Shaping an antibody Fv against an iron-only hydrogenase system regulator

The starting design is an antibody Fv modelled against an iron-only hydrogenase system regulator from Bacteroidota, or possibly one domain of it. All structures here are computed, and the binding outcomes come from scoring their interfaces rather than from measurement.

Target: MDQLVILGLMVKEKEKHAARLQRIFTKYGCSIKTRLGLNELDIPEAGEAGLIILELMGDIEECGRLENELHSIDGITVRKMTF

Starting design: VH: QVQLVQSGAEVKKPGSSVKVSCKASGGSISKFAISWVRQAPGQGLEWMGWIYPATGTTNYAQKFQGRVIITADESSNTAYMELNSLKSEDTAVYYCAKIRVDYSPSPGSSTHQYLDIWGQGTMVTVSS VL: DIVLTQTPLSLPVSLGDQASISCRSSQSLVYGDGNNALHWYLQKPGQSPKLLIYKASNRASGVPDRFSGSGSGTDFTLKISRVEAEDLGVYFCSQSYDLKRYTFGAGTKLELK

The two are predicted to dock like this:
């Protein structure tokens, strides 16, 4: 991949999605150079929103699959920046 | 080039299940996604669901939710579609198709998907 | 679900005619990159469907230039400038705007008069 690609994920009810997201990130691990997890404010209810930032590398088709797979998950908002 | 070869025709009784296979060659199924589409005799195309084999992530059309199970086996390079509780209206040709991911650098939801390679189809007949 | 309405359902032609097939979507199919998430497939008699046009106007590999797609938003058209015998079959439009819920039009049968 000749471009720097950053994905931002806003994850509603992050505990609900944690195992699924970890499995996805593991399977696309060769495409993920950097992963940053940012917690939101501590809220008594389970499922508070979280922010994950991914720096991608490697094959653009694999990055596109990762992007679209994440888009398919209810409760996850995906945004992309390309440099 | 990727090719998809499906299992042979089946005759089933109402209430039973069918499992159709879709074997890929010319590429690993973990490098693309697979959609299942059916066509009743003389009728149009009906999307059933898809799978991303690398992760096992699936989505099903609401009409088939609870009756369809789509799986994949990376070691055999094969995807499967199982349809349970068969009825006579499930008589159809069942296709698997490769999903092409068409990357776009644009921000937001910008990367397209469409079906670029189809299997030959598997006729499933449900009759008493 | 996004509903795609194709007209006509049957299109009788003579070889050499122009043919035009319409697909109307119940909502806009303009995607984040400005392209339309609408695709056309041809199913020839006894065969599997085959990708013909993707993203409204792009011909798939090996598709002759007598096929053209146009339109944006909710209204799309597939045109064949000079129908040949191998073009006969059923044409389906399809949307992938909703990545979780693909849908197809009912099909347009292109057949000889």
């Amino acid at each position: 991949m000749d471009q720097l690609v950053i994905l931002g994920l806003m994850v509603k009810e992050k505990e609900k999605h944690a195992a699924r997201l970890q499995r996805i990130f593991t399977k696309y691990g060769c495409s993920i150079k950097t992963r940053l997890g940012l917690n939101e404010l501590d809220i008594p209810e389970a499922g508070e929103a979280g922010l994950i930032i991914l720096e991608l590398m490697g094959d653009i088709e694999e990055c596109g699959r990762l992007e679209n797979e994440l888009h398919s998950i209810d409760g996850i908002t995906v945004r992309k920046m390309t440099f | 080039q990727v090719q998809l070869v499906q299992s042979g025709a089946e005759v089933k009784k109402p209430g039973s299940s069918v499992k159709v296979s879709c074997k890929a060659s010319g590429g690993s199924i973990s490098k693309f996604a697979i959609s299942w589409v059916r066509q009743a005799p003389g009728q149009g195309l009906e999307w059933m669901g898809w799978i991303y084999p690398a992760t096992g992530t699936t989505n099903y059309a609401q009409k088939f939710q609870g009756r369809v199970i789509i799986t994949a086996d990376e070691s055999s390079n094969t995807a499967y579609m199982e349809l349970n509780s068969l009825k006579s209206e499930d008589t159809a040709v069942y296709y698997c198709a490769k999903i092409r991911v068409d990357y776009s650098p644009s921000p937001g939801s910008s990367t397209h998907q469409y079906l670029d390679i189809w299997g030959q189809g598997t006729m499933v007949t449900v009759s008493s | 679900d996004i509903v795609l309405t194709q007209t006509p359902l049957s299109l009788p032609v003579s070889l050499g005619d122009q043919a035009s097939i319409s697909c109307r979507s119940s909502q806009s199919l303009v995607y984040g990159d400005g392209n339309n998430a609408l695709h056309w497939y041809l199913q020839k008699p006894g065969q599997s469907p085959k990708l013909l046009i993707y993203k409204a106007s792009n011909r798939a590999s090996g598709v002759p230039d007598r096929f053209s797609g146009s339109g944006s938003g909710t209204d799309f058209t597939l045109k064949i400038s000079r129908v040949e015998a191998e073009d006969l079959g059923v044409y389906f439009c399809s949307q992938s705007y909703d990545l979780k819920r693909y849908t197809f039009g009912a099909g347009t049968k292109l057949e000889l008069k």

Numbering is sequential along each chain. Binder residues are marked VH or VL, and all others belong to the target.

The Fv sits across a target helix running from Ile60 to Ser72. In CDR-H2, VH Tyr52 lies against Arg65 and Glu69, and VH Thr55 and VH Thr57 hydrogen-bond to Glu69. CDR-H3 follows the helix past Asn68 and reaches a strand at Lys80 and Thr82. Salt bridges join VH Glu74 to Lys27 and VL Lys100 to Asp74. This design begins as the best design so far, and each new one is built on and compared with whichever holds that place.

What happens with VH Val101 to Phe and VH Thr111 to Leu? The valine rests on Gly64 and Arg65, and the threonine hydrogen-bonds to Glu67, Lys80 and, through the backbone, Asn68.

Prediction: The design scores far below the start, and no reliable complex emerges. Leucine has no hydroxyl to offer Glu67 or Lys80, a plausible cost, though either substitution could be responsible.

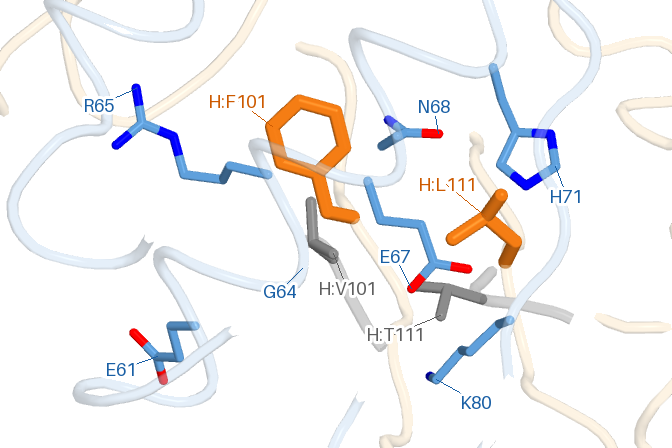
VH Thr111 to Leu and VH Val101 to Phe near Gly64, Arg65, Glu67 and Asn68, with old side chains gray, new ones orange and target residues blue. Dashes in these pictures mark polar contacts in a single prediction; the text counts only contacts that most of the models share.

How does the Fv respond to VH Tyr52 to Phe and VH Ser104 to Phe? The tyrosine covers Arg65 and Glu69, while the serine makes a backbone hydrogen bond to Lys80.

Prediction: The pair is expected to diminish binding sharply, leaving the placement uncertain. The tyrosine's hydroxyl may matter in these polar surroundings, or a ring at VH position 104 may crowd the loop against the strand.

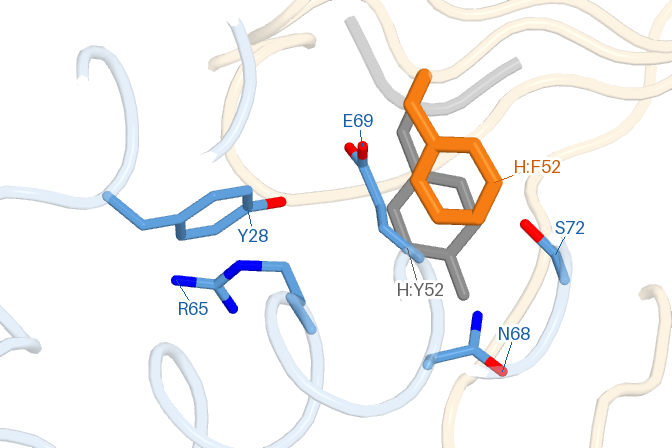
VH Tyr52 to Phe beside Arg65, Asn68, Glu69 and Ser72.

What if VH Val101 to Phe is paired with VL Leu99 to Lys? The valine contacts Gly64 and Arg65, and the leucine leans on Asn68.

Prediction: These substitutions are predicted to boost binding, and both are carried forward. VH Phe101 extends its coverage to Asn68, VL Lys99 reaches His71 as well as Asn68, and VH Tyr52 gains a hydrogen bond to the backbone of Glu69. Glycine leaves room on a helix surface, which a flat ring may fill well, though the credit could lie with either change. Since phenylalanine is tolerated here, suspicion for the earlier loss shifts toward VH Leu111.

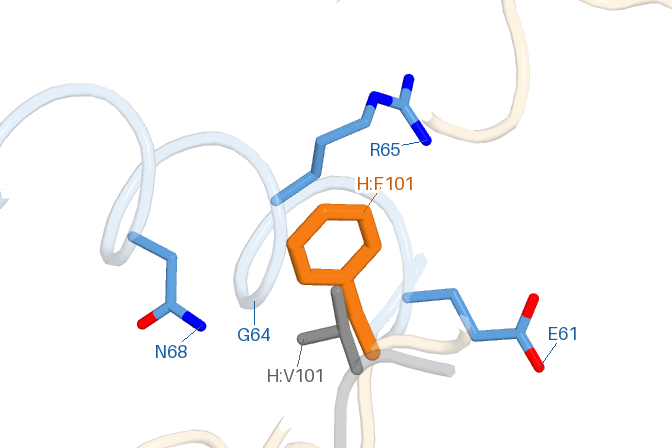
VH Val101 to Phe with Glu61, Gly64, Arg65 and Asn68.

What comes of VH Pro105 to Gly and VH Ser110 to Val? The proline now only grazes Gln3 and Thr82, and the serine brushes Glu67 and Asn68.

Prediction: The design scores well below the best design so far and has no dependable binding position. Such light contacts explain little. Glycine may loosen a loop that proline stiffened, or branched valine may disfavor its shape.

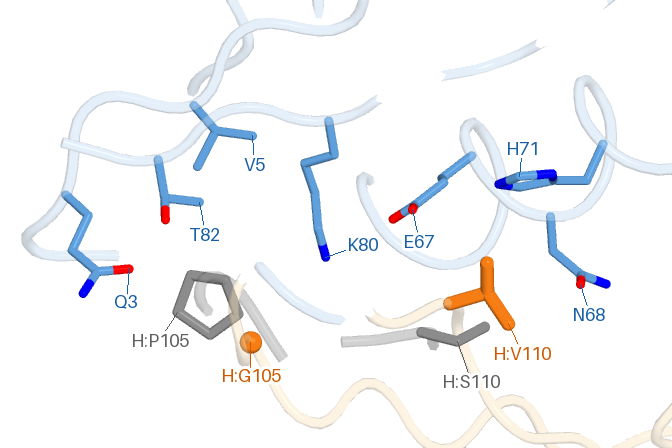
VH Pro105 to Gly and VH Ser110 to Val near Gln3, Glu67, Asn68 and Thr82.

How do VH Thr111 to Leu and VH Gln113 to Lys fare? The threonine sits against Gly64 and Asn68 and hydrogen-bonds to Glu67 and Asn68. The glutamine also bonds to Asn68.

Prediction: Modelled binding is greatly diminished. VH Lys113 keeps a bond to Asn68, whereas VH Leu111 lies against Gly64, Glu67 and Asn68 without any of the threonine's hydrogen bonds. VH Trp50 also leaves Ser72. Nonpolar contact seems a poor replacement for polar bonding here, although the lysine may contribute to the loss.

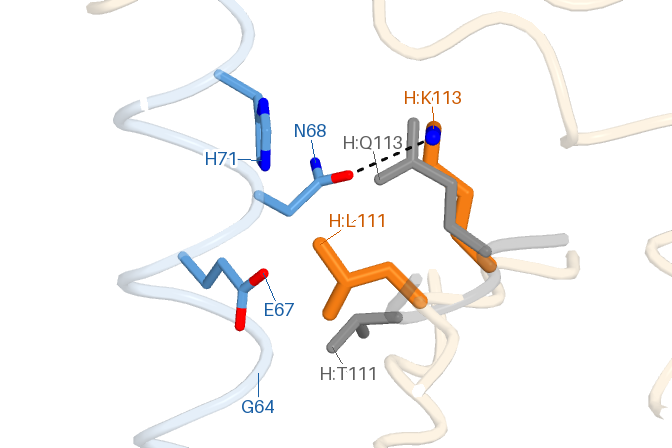
VH Thr111 to Leu and VH Gln113 to Lys with Gly64, Glu67, Asn68 and His71.

What about VH Lys31 to Trp and VH Phe32 to Arg, in CDR-H1? The lysine makes a backbone hydrogen bond to Arg65, which the phenylalanine scarcely meets.

Prediction: The pair scores far below the best design so far, with no convincing docking arrangement. The new arginine may be repelled by Arg65, or exchanging a charge and a ring at both positions may distort the loop.

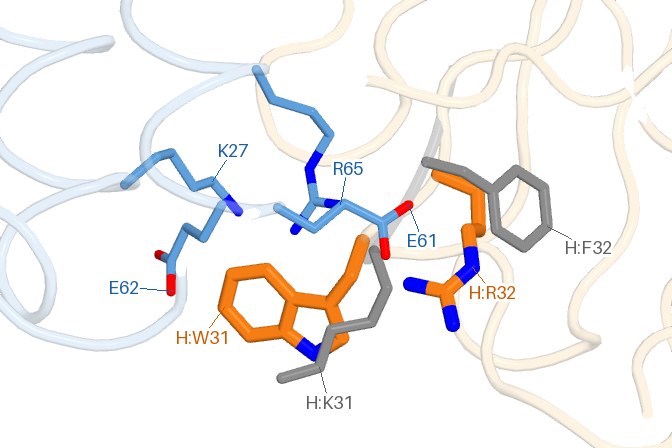
VH Lys31 to Trp and VH Phe32 to Arg near Lys27, Glu61, Glu62 and Arg65.

What follows from VH Tyr52 to Trp and VL Lys99 to Tyr? The tyrosine rests on Arg65 and Glu69 and bonds to the latter's backbone. The lysine lies along Asn68 and His71.

Prediction: A steep fall in binding is expected, and the model cannot place the Fv reliably. Tryptophan, like phenylalanine earlier, lacks the tyrosine's hydroxyl. That could explain both results, but each design has a second substitution that adds a bulky ring.

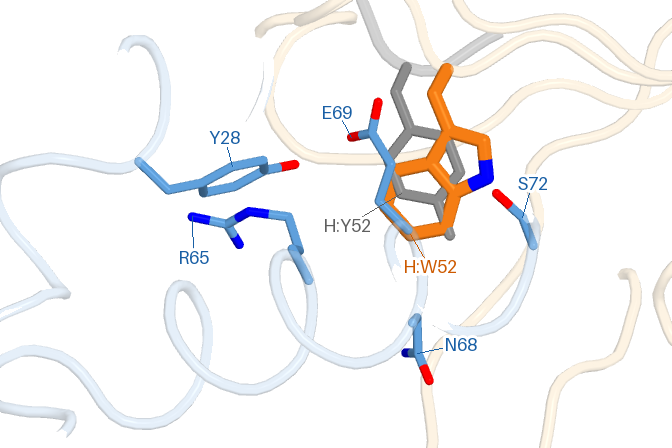
VH Tyr52 to Trp beside Tyr28, Arg65, Asn68 and Glu69.

What is the effect of VH Thr58 to Asp and VL Tyr31 to His? The threonine is at the fringe of Arg20, and the tyrosine has no regular contact with the target.

Prediction: This design scores above the best design so far and takes its place. Neither new residue holds a lasting contact, though VH Pro105 gains a backbone hydrogen bond to Gln3. Aspartate might complement Arg20 at a distance, but the contacts do not establish a cause.

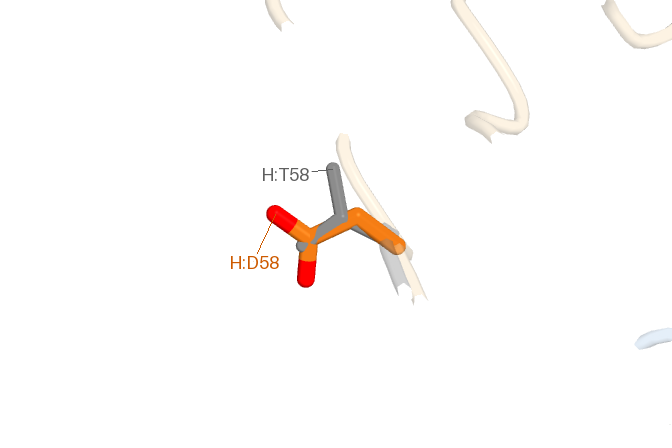
VH Thr58 to Asp, with no target residue close enough to be drawn.

Where do VH Thr111 to Leu and VH Tyr114 to Arg lead? The threonine contacts Gly64 and bonds to Glu67 and Asn68, while the tyrosine stays clear of the target.

Prediction: They are predicted to diminish binding greatly. VH Leu111 now lies on Asn68 and His71 without hydrogen bonds, and VH Arg114 finds no steady partner. VH Ser30, VH Lys31 and VH Tyr52 all lose contacts with Arg65, suggesting that a disturbance in CDR-H3 shifts the neighboring loops too.

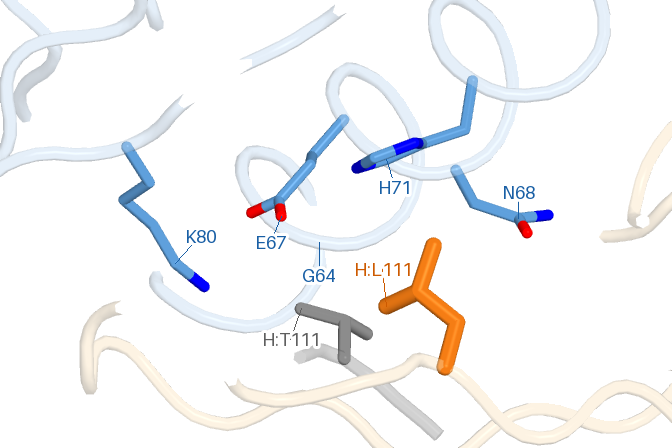
VH Thr111 to Leu with Gly64, Glu67, Asn68 and His71.

And VH Thr111 to Leu with VL Tyr102 to Phe? The threonine bonds to Glu67 and Asn68, and the tyrosine makes no consistent target contact.

Prediction: The design scores far below the best design so far, and its position on the target is unresolved. The VL substitution removes only a hydroxyl that has no target partner, so the leucine is the likelier cause.

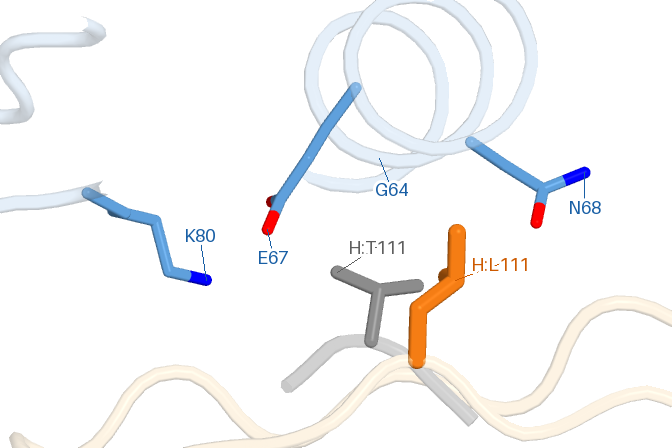
VH Thr111 to Leu near Gly64, Glu67, Asn68 and Lys80.

What do VH Phe101 to Leu and VH Thr111 to Leu do together? The ring spans Gly64, Arg65 and Asn68, next to the threonine's bonds with Glu67 and Asn68.

Prediction: Computed binding drops heavily, and no trustworthy complex forms. The ring's broad face may be missed, but every design with VH Leu111 has fared poorly, so this says little about leucine at VH position 101.

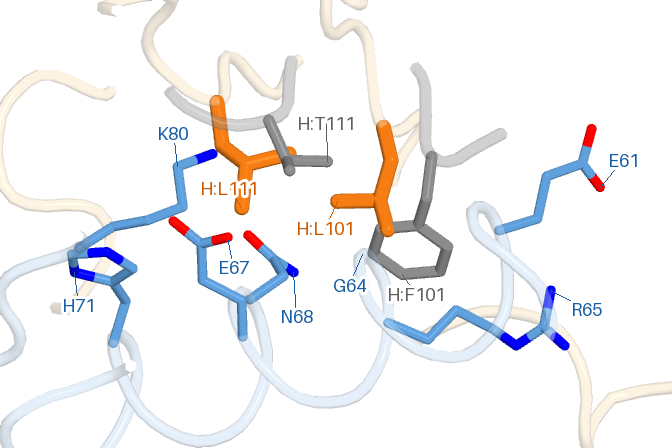
VH Thr111 to Leu and VH Phe101 to Leu beside Gly64, Arg65, Glu67 and Asn68.

What results from VH Pro53 to Ala and VL Tyr97 to His? Neither original residue is in steady touch with the target.

Prediction: The pair is expected to boost binding, and both substitutions are kept. The new residues also stay off the target, but CDR-H3 adjusts. VH Ser104 makes a backbone hydrogen bond to Lys80, VH Pro105 switches its own from Gln3 to Thr82, and VH Ser110 settles against His71. Some bonds go, including that of VH Ser30 to Arg65. The benefit is probably indirect, through loop positioning.

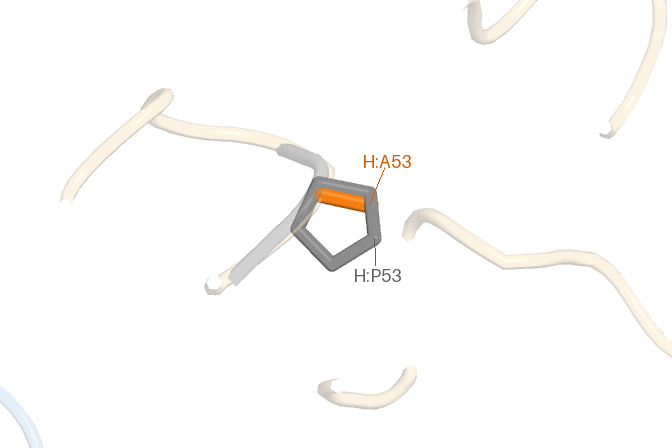
VH Pro53 to Ala, with no target residue near enough to appear.

How does the interface take VH Ser109 to Glu and VL Lys99 to Pro? The serine has a backbone hydrogen bond to Lys80, and the lysine contacts Asn68 and His71.

Prediction: The design scores below the best design so far. VH Glu109 only skims Glu67, His71 and Lys80, forming no salt bridge, and VL Pro99 hardly reaches Asn68. VH Thr111 loses its bond to Glu67. Repulsion between the glutamates, or proline's short reach, could account for this.

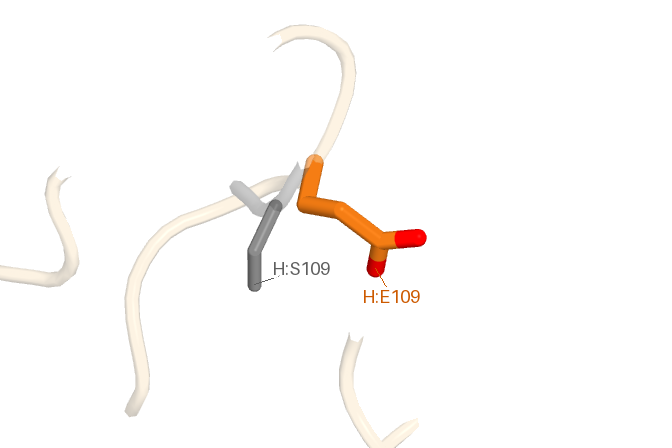
VH Ser109 to Glu, with no target residue within drawing range.

What happens when VH Thr111 to Leu accompanies VL Lys100 to Asn? The threonine bonds to Glu67 and Asn68, while the lysine rests on Ser72 and forms a salt bridge with Asp74.

Prediction: Binding is predicted to diminish severely, with no well-defined placement. The design removes both a hydroxyl and a positive charge that met acidic partners, and either loss could matter.

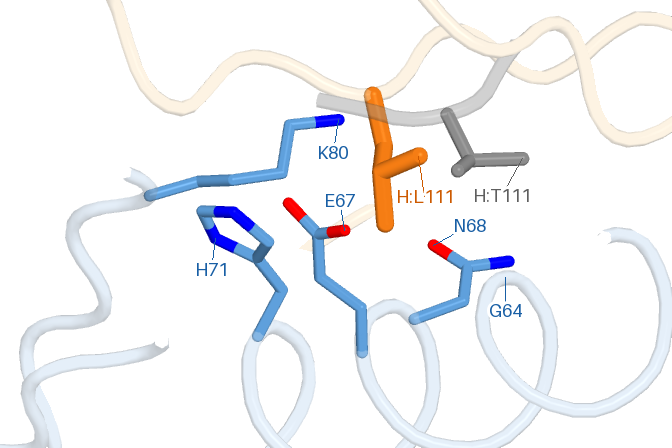
VH Thr111 to Leu near Glu67, Asn68, His71 and Lys80.

What if VL Lys100 to Asn comes with VH Gln113 to Asn? The lysine pairs with Asp74 and touches Ser72, and the glutamine hydrogen-bonds to Asn68.

Prediction: This design scores far below the best design so far. VL Asn100 stays on Ser72 and makes new hydrogen bonds to Asn68, but the salt bridge is gone. The shorter VH Asn113 only just reaches Asn68. The new bonds apparently cannot make up for the lost charge and reach.

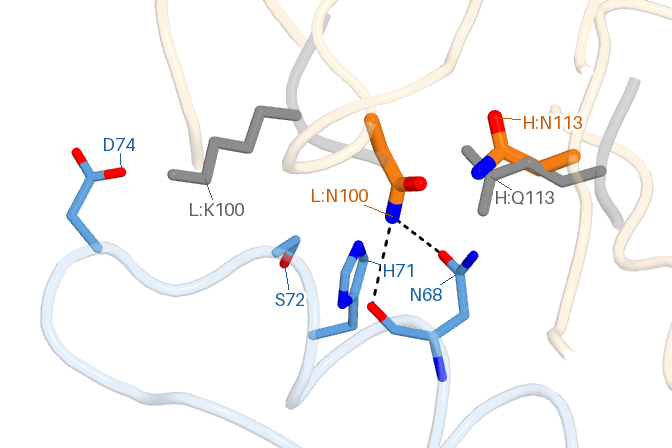
VL Lys100 to Asn and VH Gln113 to Asn with Asn68, His71, Ser72 and Asp74.

What do VH Tyr103 to His and VH Pro105 to Arg bring? The tyrosine lies on Ile60, and the proline has a backbone hydrogen bond to Thr82.

Prediction: They are expected to diminish binding. VH His103 stays on Ile60, and VH Arg105 keeps the Thr82 bond while adding contacts with Gln3, Val5, Ile60 and the backbone of Gly58. The added contacts leave the decline unexplained. Histidine may suit nonpolar Ile60 less well, or the loop may miss proline's rigidity, as it may have with glycine.

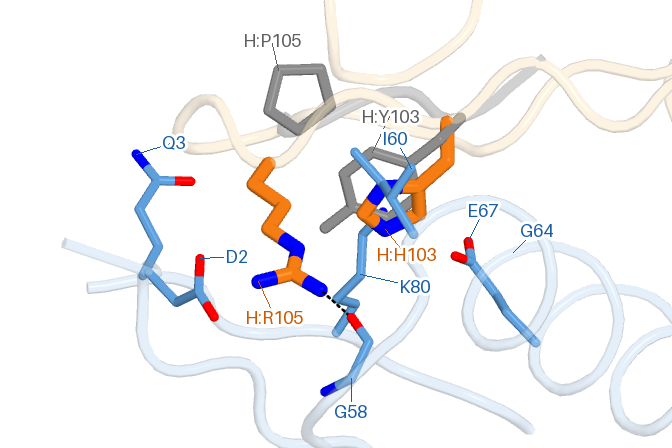
VH Tyr103 to His and VH Pro105 to Arg near Gln3, Gly58, Ile60 and Lys80.

How do VH Pro107 to Gln and VH His112 to Asn play out? The proline lightly touches Lys80 and Thr82, and the histidine does the same at Asn68.

Prediction: The design scores a long way below the best design so far. VH Gln107 bonds to the backbone of Thr82, and VH Asn112 remains marginal at Asn68. However, VH Thr111 loses its bond to Glu67 and VH Ser110 leaves His71. The original residues may help hold CDR-H3 in shape.

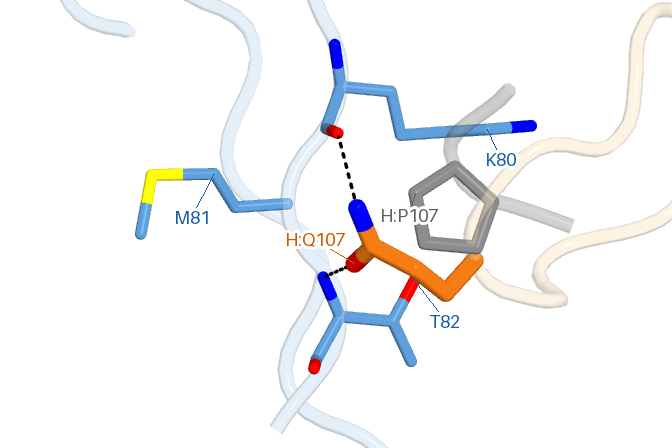
VH Pro107 to Gln beside Lys80, Met81 and Thr82.

The best design overall carries VH Pro53 to Ala, VH Thr58 to Asp, VH Val101 to Phe, VL Tyr31 to His, VL Tyr97 to His and VL Leu99 to Lys. It scores far above the start, and its interface is modelled with confidence.

Final design: VH: QVQLVQSGAEVKKPGSSVKVSCKASGGSISKFAISWVRQAPGQGLEWMGWIYAATGTDNYAQKFQGRVIITADESSNTAYMELNSLKSEDTAVYYCAKIRFDYSPSPGSSTHQYLDIWGQGTMVTVSS VL: DIVLTQTPLSLPVSLGDQASISCRSSQSLVHGDGNNALHWYLQKPGQSPKLLIYKASNRASGVPDRFSGSGSGTDFTLKISRVEAEDLGVYFCSQSHDKKRYTFGAGTKLELK

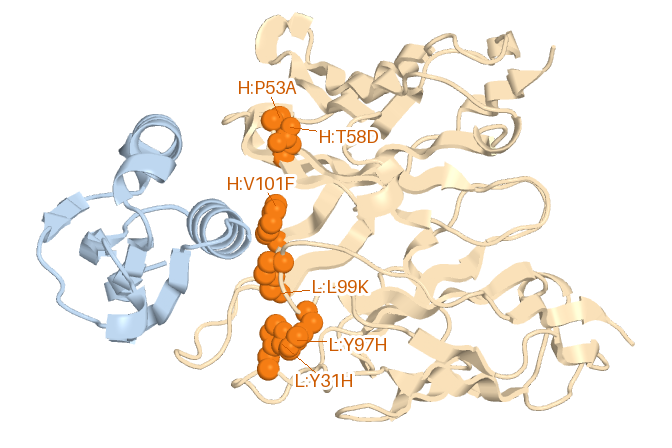
The whole final complex, with the target pale blue, the binder pale orange and side chains that differ from the start as orange spheres.

Because substitutions came in pairs, the preferences of this target are inferences. The predictions favor a binder that combines rings and well-placed polar groups along the helix from Ile60 to Ser72. That means phenylalanine at VH 101 over Arg65 and Asn68, tyrosine at VH 103 on Ile60, and tyrosine at VH 52 against Arg65 and Glu69. Small hydroxyl-bearing residues suit the acidic sites, with VH Thr111 at Glu67 and VH Thr55 and VH Thr57 at Glu69. VH Gln113 supplies the reach to bond with Asn68, and VL Lys99 stretches to His71.

At the edges, the predictions favor keeping VL Lys100 opposite Asp74 and VH Glu74 opposite Lys27, along with the backbone bonds from CDR-H3 to Lys80 and Thr82. They weigh most consistently against leucine at VH 111, and more tentatively against replacing VH Tyr52, VL Lys100 or the CDR-H3 prolines. Positions just outside the interface are worth exploring, while a new contact offers little predicted benefit if established ones are lost.